The target was an ankyrin repeat domain-containing protein from Alicyclobacillus fastidiosus, and the binder was a 120-residue nanobody. Every structure and outcome here is a prediction, with no affinity measurement behind it.

Target sequence: MEFIKHDDPLAISFVRAVKTGNLDALRRLLNEVPGLASKRAIDNKGGSRTTLHVVTDWPGYYPNGPVIVKMLIDAGADPNGSATGGTFSETPLHWAASSDDVDVAAALIDGGANIEVSGGQLVVATAHHWTMQ

Starting nanobody: QVQLQESGGGLVQAGGSLRLSCAASGSLSGGRILGWYRQAPGKQRELVAAIIGNDLLVYANSVKGRFTISRDNAANTVYLQMNSLKPEDTAVYYCNVLLLREPHSFKNYWGQGTQVTVSS

Residues are numbered sequentially along each chain, not by an antibody scheme. In the starting model, the nanobody's CDR2 and adjoining framework ran along a target strand, with Leu57, Tyr59 and Asn61 making backbone hydrogen bonds to target Ala125, Val123 and Gln121. CDR1 rested on target Ala97, Ser98 and Ile115, while CDR3 reached Phe88, Glu90, His94 and Trp95. Each variant was compared with the template, the best design up to that point.

## Variant 1: Asn54Ser

Asn54 in CDR2 lay against target Asp100, hydrogen bonding through both backbone and side chain. Serine was predicted to boost binding and entered the template. Both bonds survived with less packing, suggesting that a small hydroxyl group served the carboxylate without crowding it.

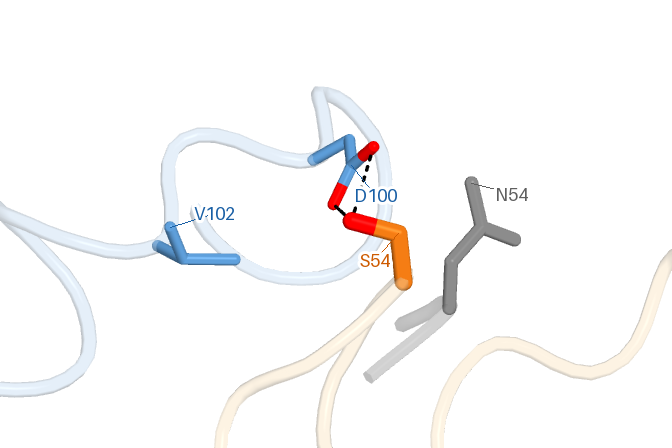
Asn54Ser beside target Asp100 and Val102, with the old side chain gray, the new one orange and target residues blue. Dashes in these pictures mark polar contacts in a single prediction; the discussion ignores those that don't recur across predictions.

## Variant 2: Ile33Thr

Ile33 in CDR1 touched target Ala97 and Ile115. With threonine, computed binding fell sharply, and the complex could not be modelled reliably. A shorter, polar side chain probably suited this nonpolar patch poorly.

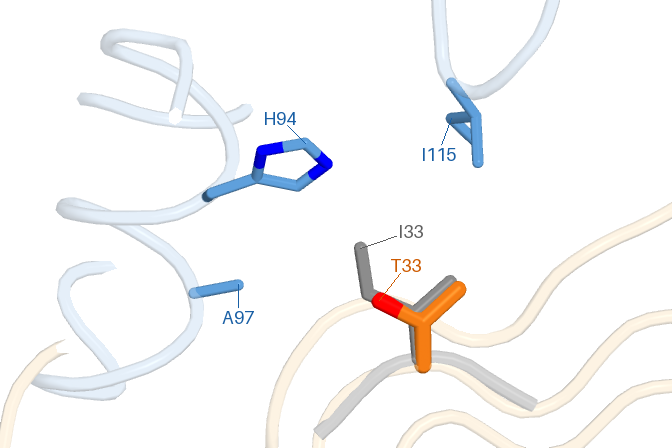
Ile33Thr overlaid on the template's pose, near target His94, Ala97 and Ile115.

## Variant 3: Ile33Val and Leu57Tyr

Ile33 was shortened to valine, while Leu57 in CDR2, backbone-bonded to target Ala125, became tyrosine. The pair ranked far lower. The nanobody shifted: Val33 only grazed Ala97, Tyr57 bonded to the backbone of target Gln133, and binder Phe106 left target Glu90. New hydrogen bonds from binder Arg32 and His104 did not compensate. Lost bulk at position 33 would fit the threonine result, but the two mutations were not separated.

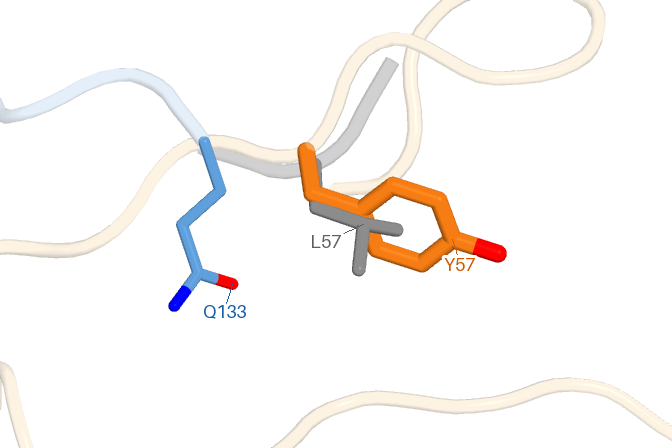
Leu57Tyr near target Gln133, with the old binder overlaid on the new pose.

## Variant 4: Leu98Ile and Leu100Glu

In CDR3, Leu98 had no lasting target contact, and Leu100 rested on target Ser98. The double mutation came out ahead in the prediction and became the template. Ile98 met target His94 and Val117, and Glu100 hydrogen bonded to Ser98. In the shifted pose, binder Ile33 moved from target Ala97 to Leu93, Arg45 formed a salt bridge with target Glu116, and Leu57 bonded to the Gln133 backbone. Either the added packing or the polar partner for serine could have helped.

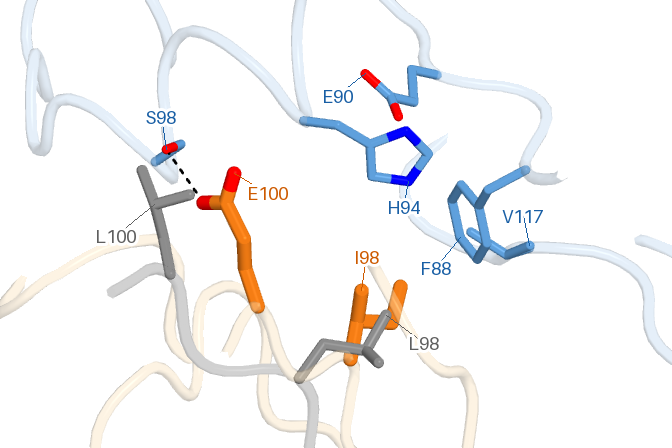
Leu98Ile and Leu100Glu among target Phe88, Glu90, His94, Ser98 and Val117.

## Variant 5: Phe106Arg

Phe106 in CDR3 nestled against target Phe88, Glu90 and His94. Arginine brought a large predicted loss and left no dependable pose. Despite the nearby glutamate, a flexible, charged side chain apparently could not replace the ring's packing.

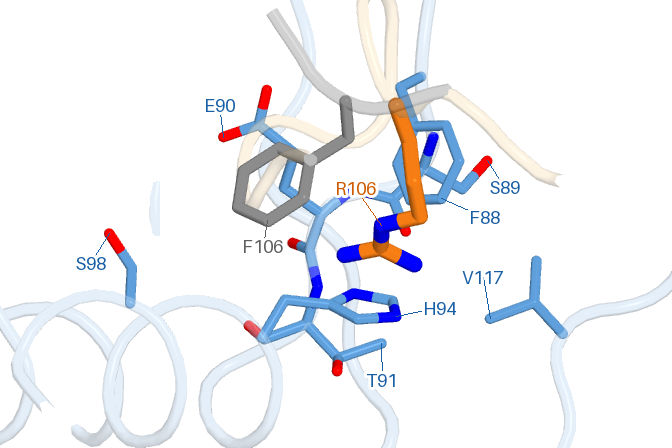
Phe106Arg overlaid on the template's pose, with target Phe88, Glu90, His94 and their neighbours.

## Variant 6: Ser54Phe

Ser54 held target Asp100 through two hydrogen bonds. Phenylalanine was predicted to diminish binding greatly. Only the backbone bond remained, and binder Ile98 lost touch with target Val117. The ring offered no hydrogen-bond donor and was probably too bulky beside the carboxylate.

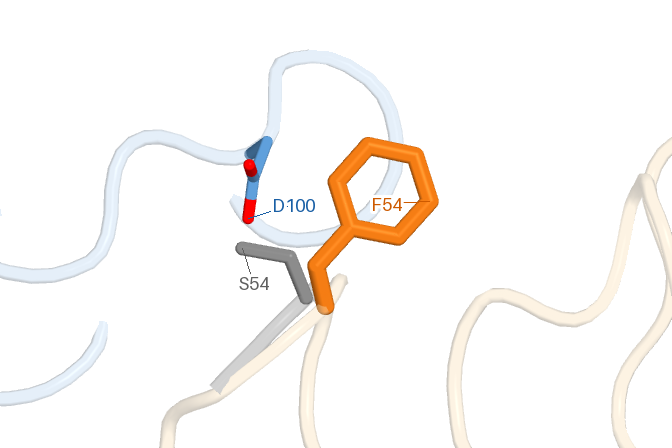
Ser54Phe next to target Asp100.

## Variant 7: Leu56Ile

Leu56 in CDR2 sat on target Val102, Ala105 and Ala106, along one helix. Its isomer ranked far lower, with no trustworthy docking. Since size and hydrophobicity hardly changed, shape was the likely cause: isoleucine branches closer to the backbone.

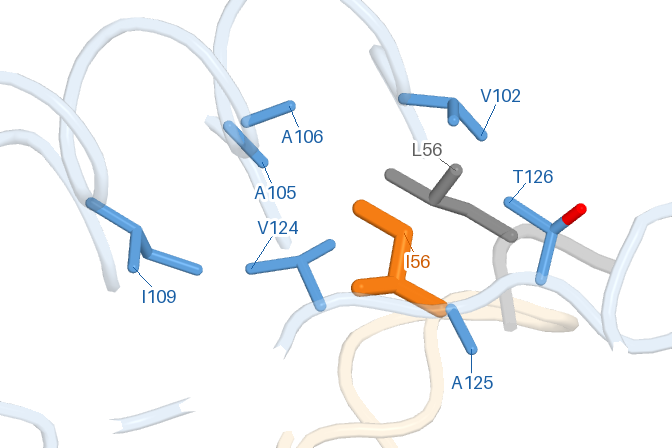
Leu56Ile near target Val102, Ala105, Ala106, Ile109 and Val124.

## Variant 8: Asn108Lys

Asn108 in CDR3 only brushed target Phe88, Val117, Ser118 and Gly119. Lysine gave a predicted gain and was carried forward. It lay against Phe88 and formed a salt bridge with target Glu116, plausibly exploiting both its long hydrocarbon stem and its charged tip.

The pose also moved. Framework Tyr37 bonded to the backbone of target Ile115 and touched Val117, and Leu47 met target Leu122. The Arg45 salt bridge disappeared, as did backbone bonds from Leu57 and Tyr59 to target Gln133 and Thr131.

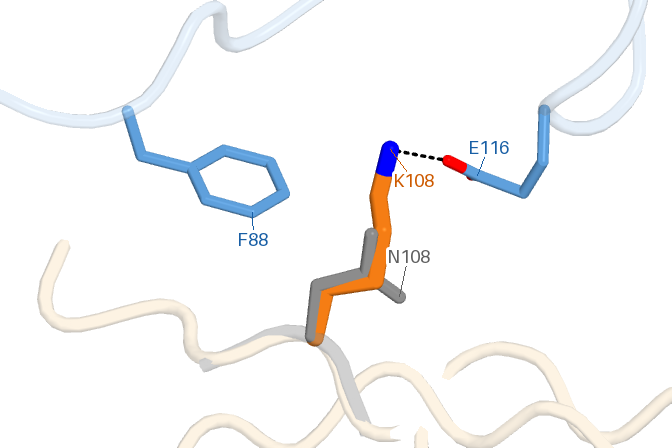
Asn108Lys with target Phe88 and Glu116, the old binder overlaid on the new pose.

## Variant 9: Val58Thr

Val58 in CDR2 contacted target Ile109, Ile115 and Leu122. Computed binding went down with threonine, which kept only Ile115. The nanobody shifted, gaining some packing through Ile98 and Trp110 but losing the contacts Tyr37 and Leu47 had just acquired. With the two side chains so alike in shape, the likely cost was placing a hydroxyl among nonpolar groups.

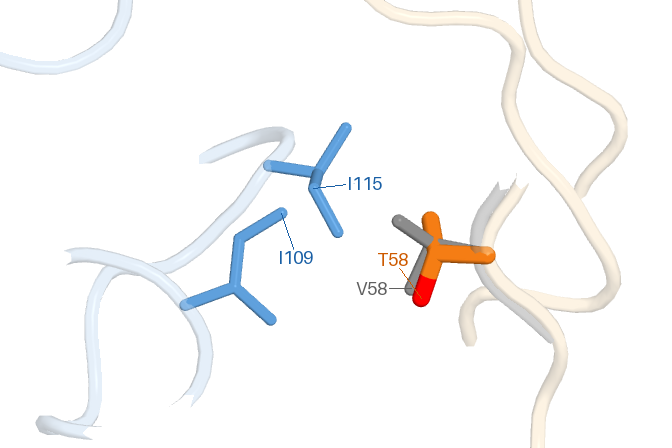
Val58Thr near target Ile109 and Ile115, with the old binder overlaid on the new pose.

## Variant 10: Phe106Ile

Phe106, still against target Phe88, Glu90 and His94, was changed to isoleucine. This variant came out behind in the prediction. Ile106 kept Glu90 and His94, but Phe88 lost contact with it and with binder Ile98 and Lys108. Binder His104 also lost its hydrogen bond to Glu90. Taken with the arginine result, this suggested that hydrophobicity did part of the job, while the ring held the cluster together.

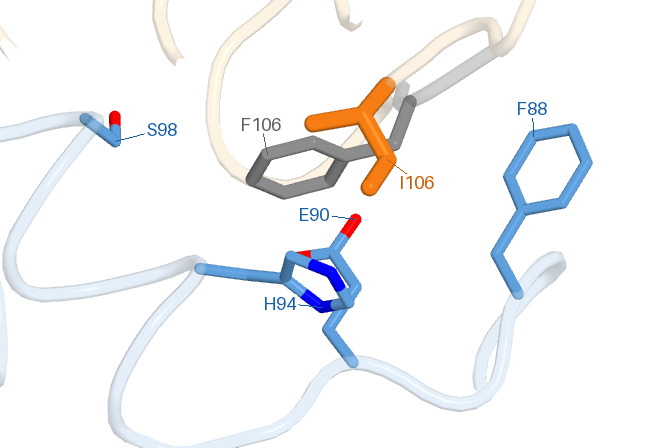
Phe106Ile among target Phe88, Glu90, His94 and Ser98.

## Variant 11: Tyr59Met and Glu100Leu

Tyr59 in CDR2 bonded to the backbone of target Val123 and lay on Ala125, while Glu100 hydrogen bonded to target Ser98. Together the mutations produced a large predicted loss. Met59 preserved both of tyrosine's contacts, whereas Leu100 scarcely reached Ser98. Binder Ile33 lost target Leu93, and Tyr37 and Ala50 lost their contacts with Ile115. The missing bond to Ser98 was a plausible cause, though neither mutation was tested alone.

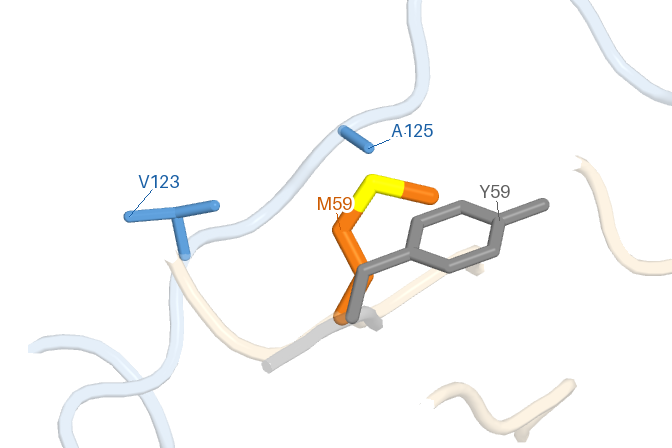
Tyr59Met beside target Val123 and Ala125.

## Variant 12: Arg32Lys

Arg32 in CDR1 leaned on target Ala97 and Ser98. Lysine left computed binding essentially unchanged, so the template kept arginine. Both contacts persisted, suggesting that either long, basic side chain could cover this spot.

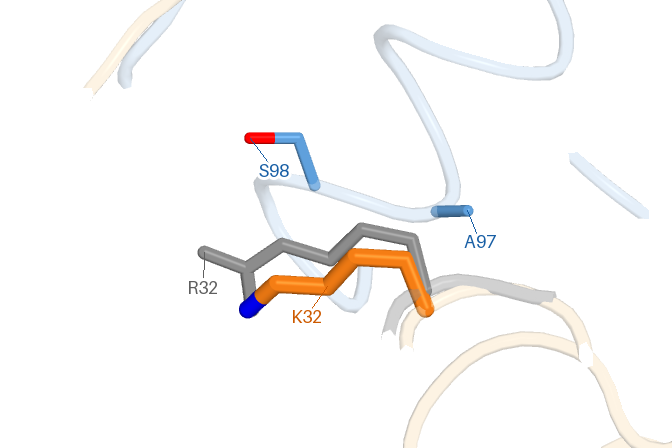
Arg32Lys against target Ala97 and Ser98.

## Variant 13: Ser54Glu

Ser54, the hydrogen-bond partner of target Asp100, was replaced by glutamate. Predicted binding dropped steeply, and no reliable pose emerged. Glutamate would have removed a donor and brought negative charge close to Asp100, which probably repelled it.

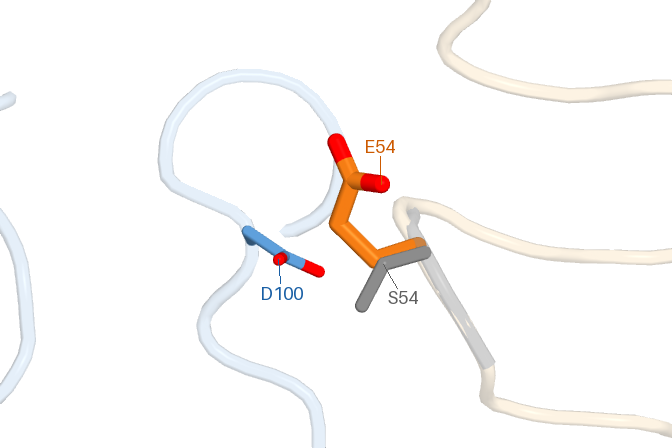
Ser54Glu overlaid on the template's pose, beside target Asp100.

## Variant 14: Leu28Ile

Leu28 in CDR1 made no persistent contact with the target. The isoleucine variant ranked level with the template and was not retained. It too stayed clear of the target, which likely explained why the swap that mattered at position 56 made little difference here.

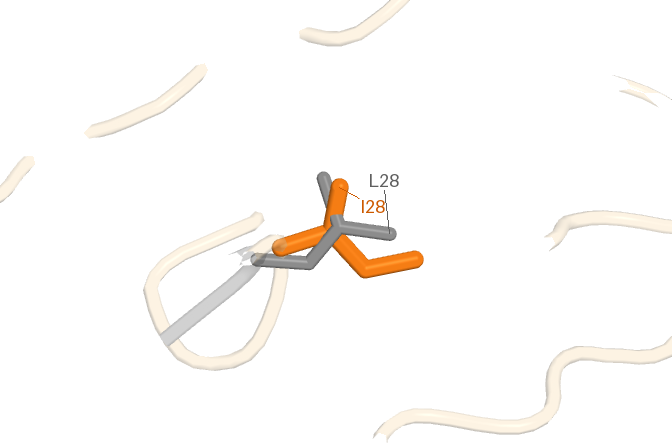
Leu28Ile, with no target residue close enough to be drawn.

## Variant 15: Leu56Arg

Leu56, seated on target Val102, Ala105 and Ala106, became arginine. This was predicted to diminish binding severely, and the model found no convincing placement. A long, charged side chain presumably fitted badly on the nonpolar patch, which had not accommodated even isoleucine.

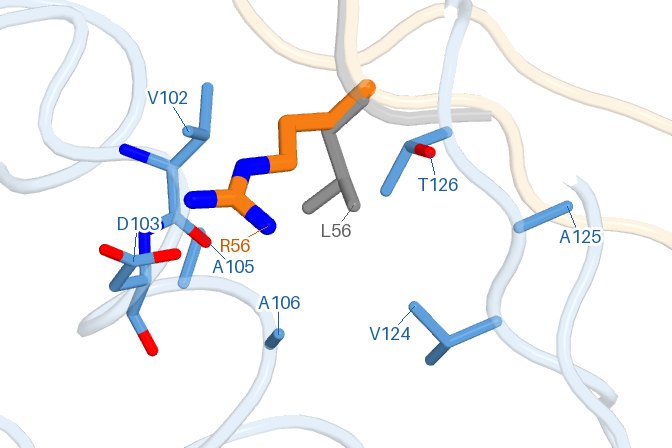
Leu56Arg overlaid on the template's pose, near target Val102, Asp103, Ala105 and Ala106.

## Variant 16: Tyr59Ile

Tyr59, paired with the backbone of target Val123 and touching Ala125, was mutated on its own. Isoleucine made no clear difference to predicted binding, and the template stood. The Ala125 contact went but the backbone bond stayed, as it had with methionine, so this position seemed to contribute mainly through its main chain.

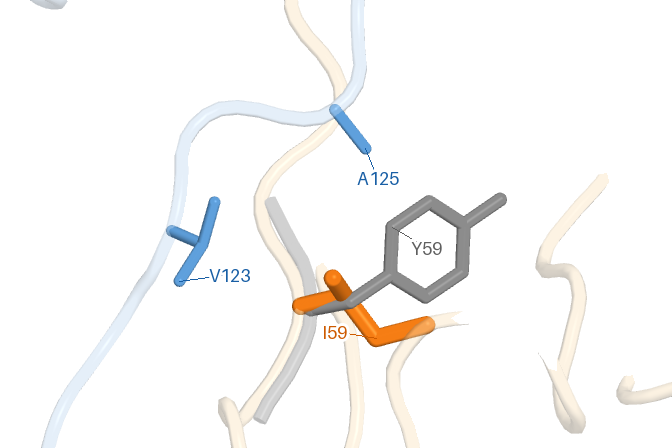
Tyr59Ile beside target Val123 and Ala125.

## The final design

The best design was variant 8, carrying Asn54Ser, Leu98Ile, Leu100Glu and Asn108Lys. It ranked far higher than the starting nanobody, and its interface was predicted with confidence.

Final nanobody: QVQLQESGGGLVQAGGSLRLSCAASGSLSGGRILGWYRQAPGKQRELVAAIIGSDLLVYANSVKGRFTISRDNAANTVYLQMNSLKPEDTAVYYCNVILEREPHSFKKYWGQGTQVTVSS

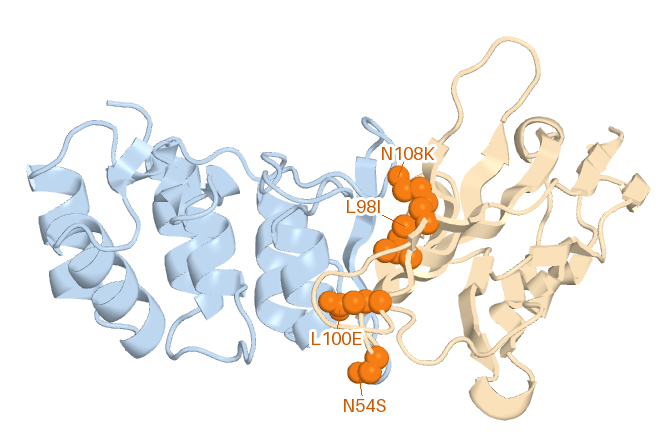
The final complex, with the target pale blue, the binder pale orange and side chains that differ from the start as orange spheres.

## What the target wants

The predictions favored closely fitted nonpolar side chains over the target's helices and the adjacent Ile115 and Leu122: binder Ile33 on Leu93 and Ala97, Leu56 on Val102, Ala105 and Ala106, and Val58 among Ile109, Ile115 and Leu122. They also favored an aromatic ring at binder position 106, against target Phe88, Glu90 and His94. Binder residues 57, 59 and 61 paired with the target strand through their backbones.

The preferred polar partners were a small hydrogen-bond donor at position 54 for target Asp100 and lysine at 108 for Glu116. Glu100, bonded to target Ser98, was favored together with Ile98, though their separate contributions remained unknown. Conservative changes at binder positions 28 and 32 were tolerated, as was isoleucine at 59.

The predictions argued against polar or charged side chains at 33, 56, 58 and 106, against giving up the ring at 106 or leucine's shape at 56, and against bulk or negative charge at 54.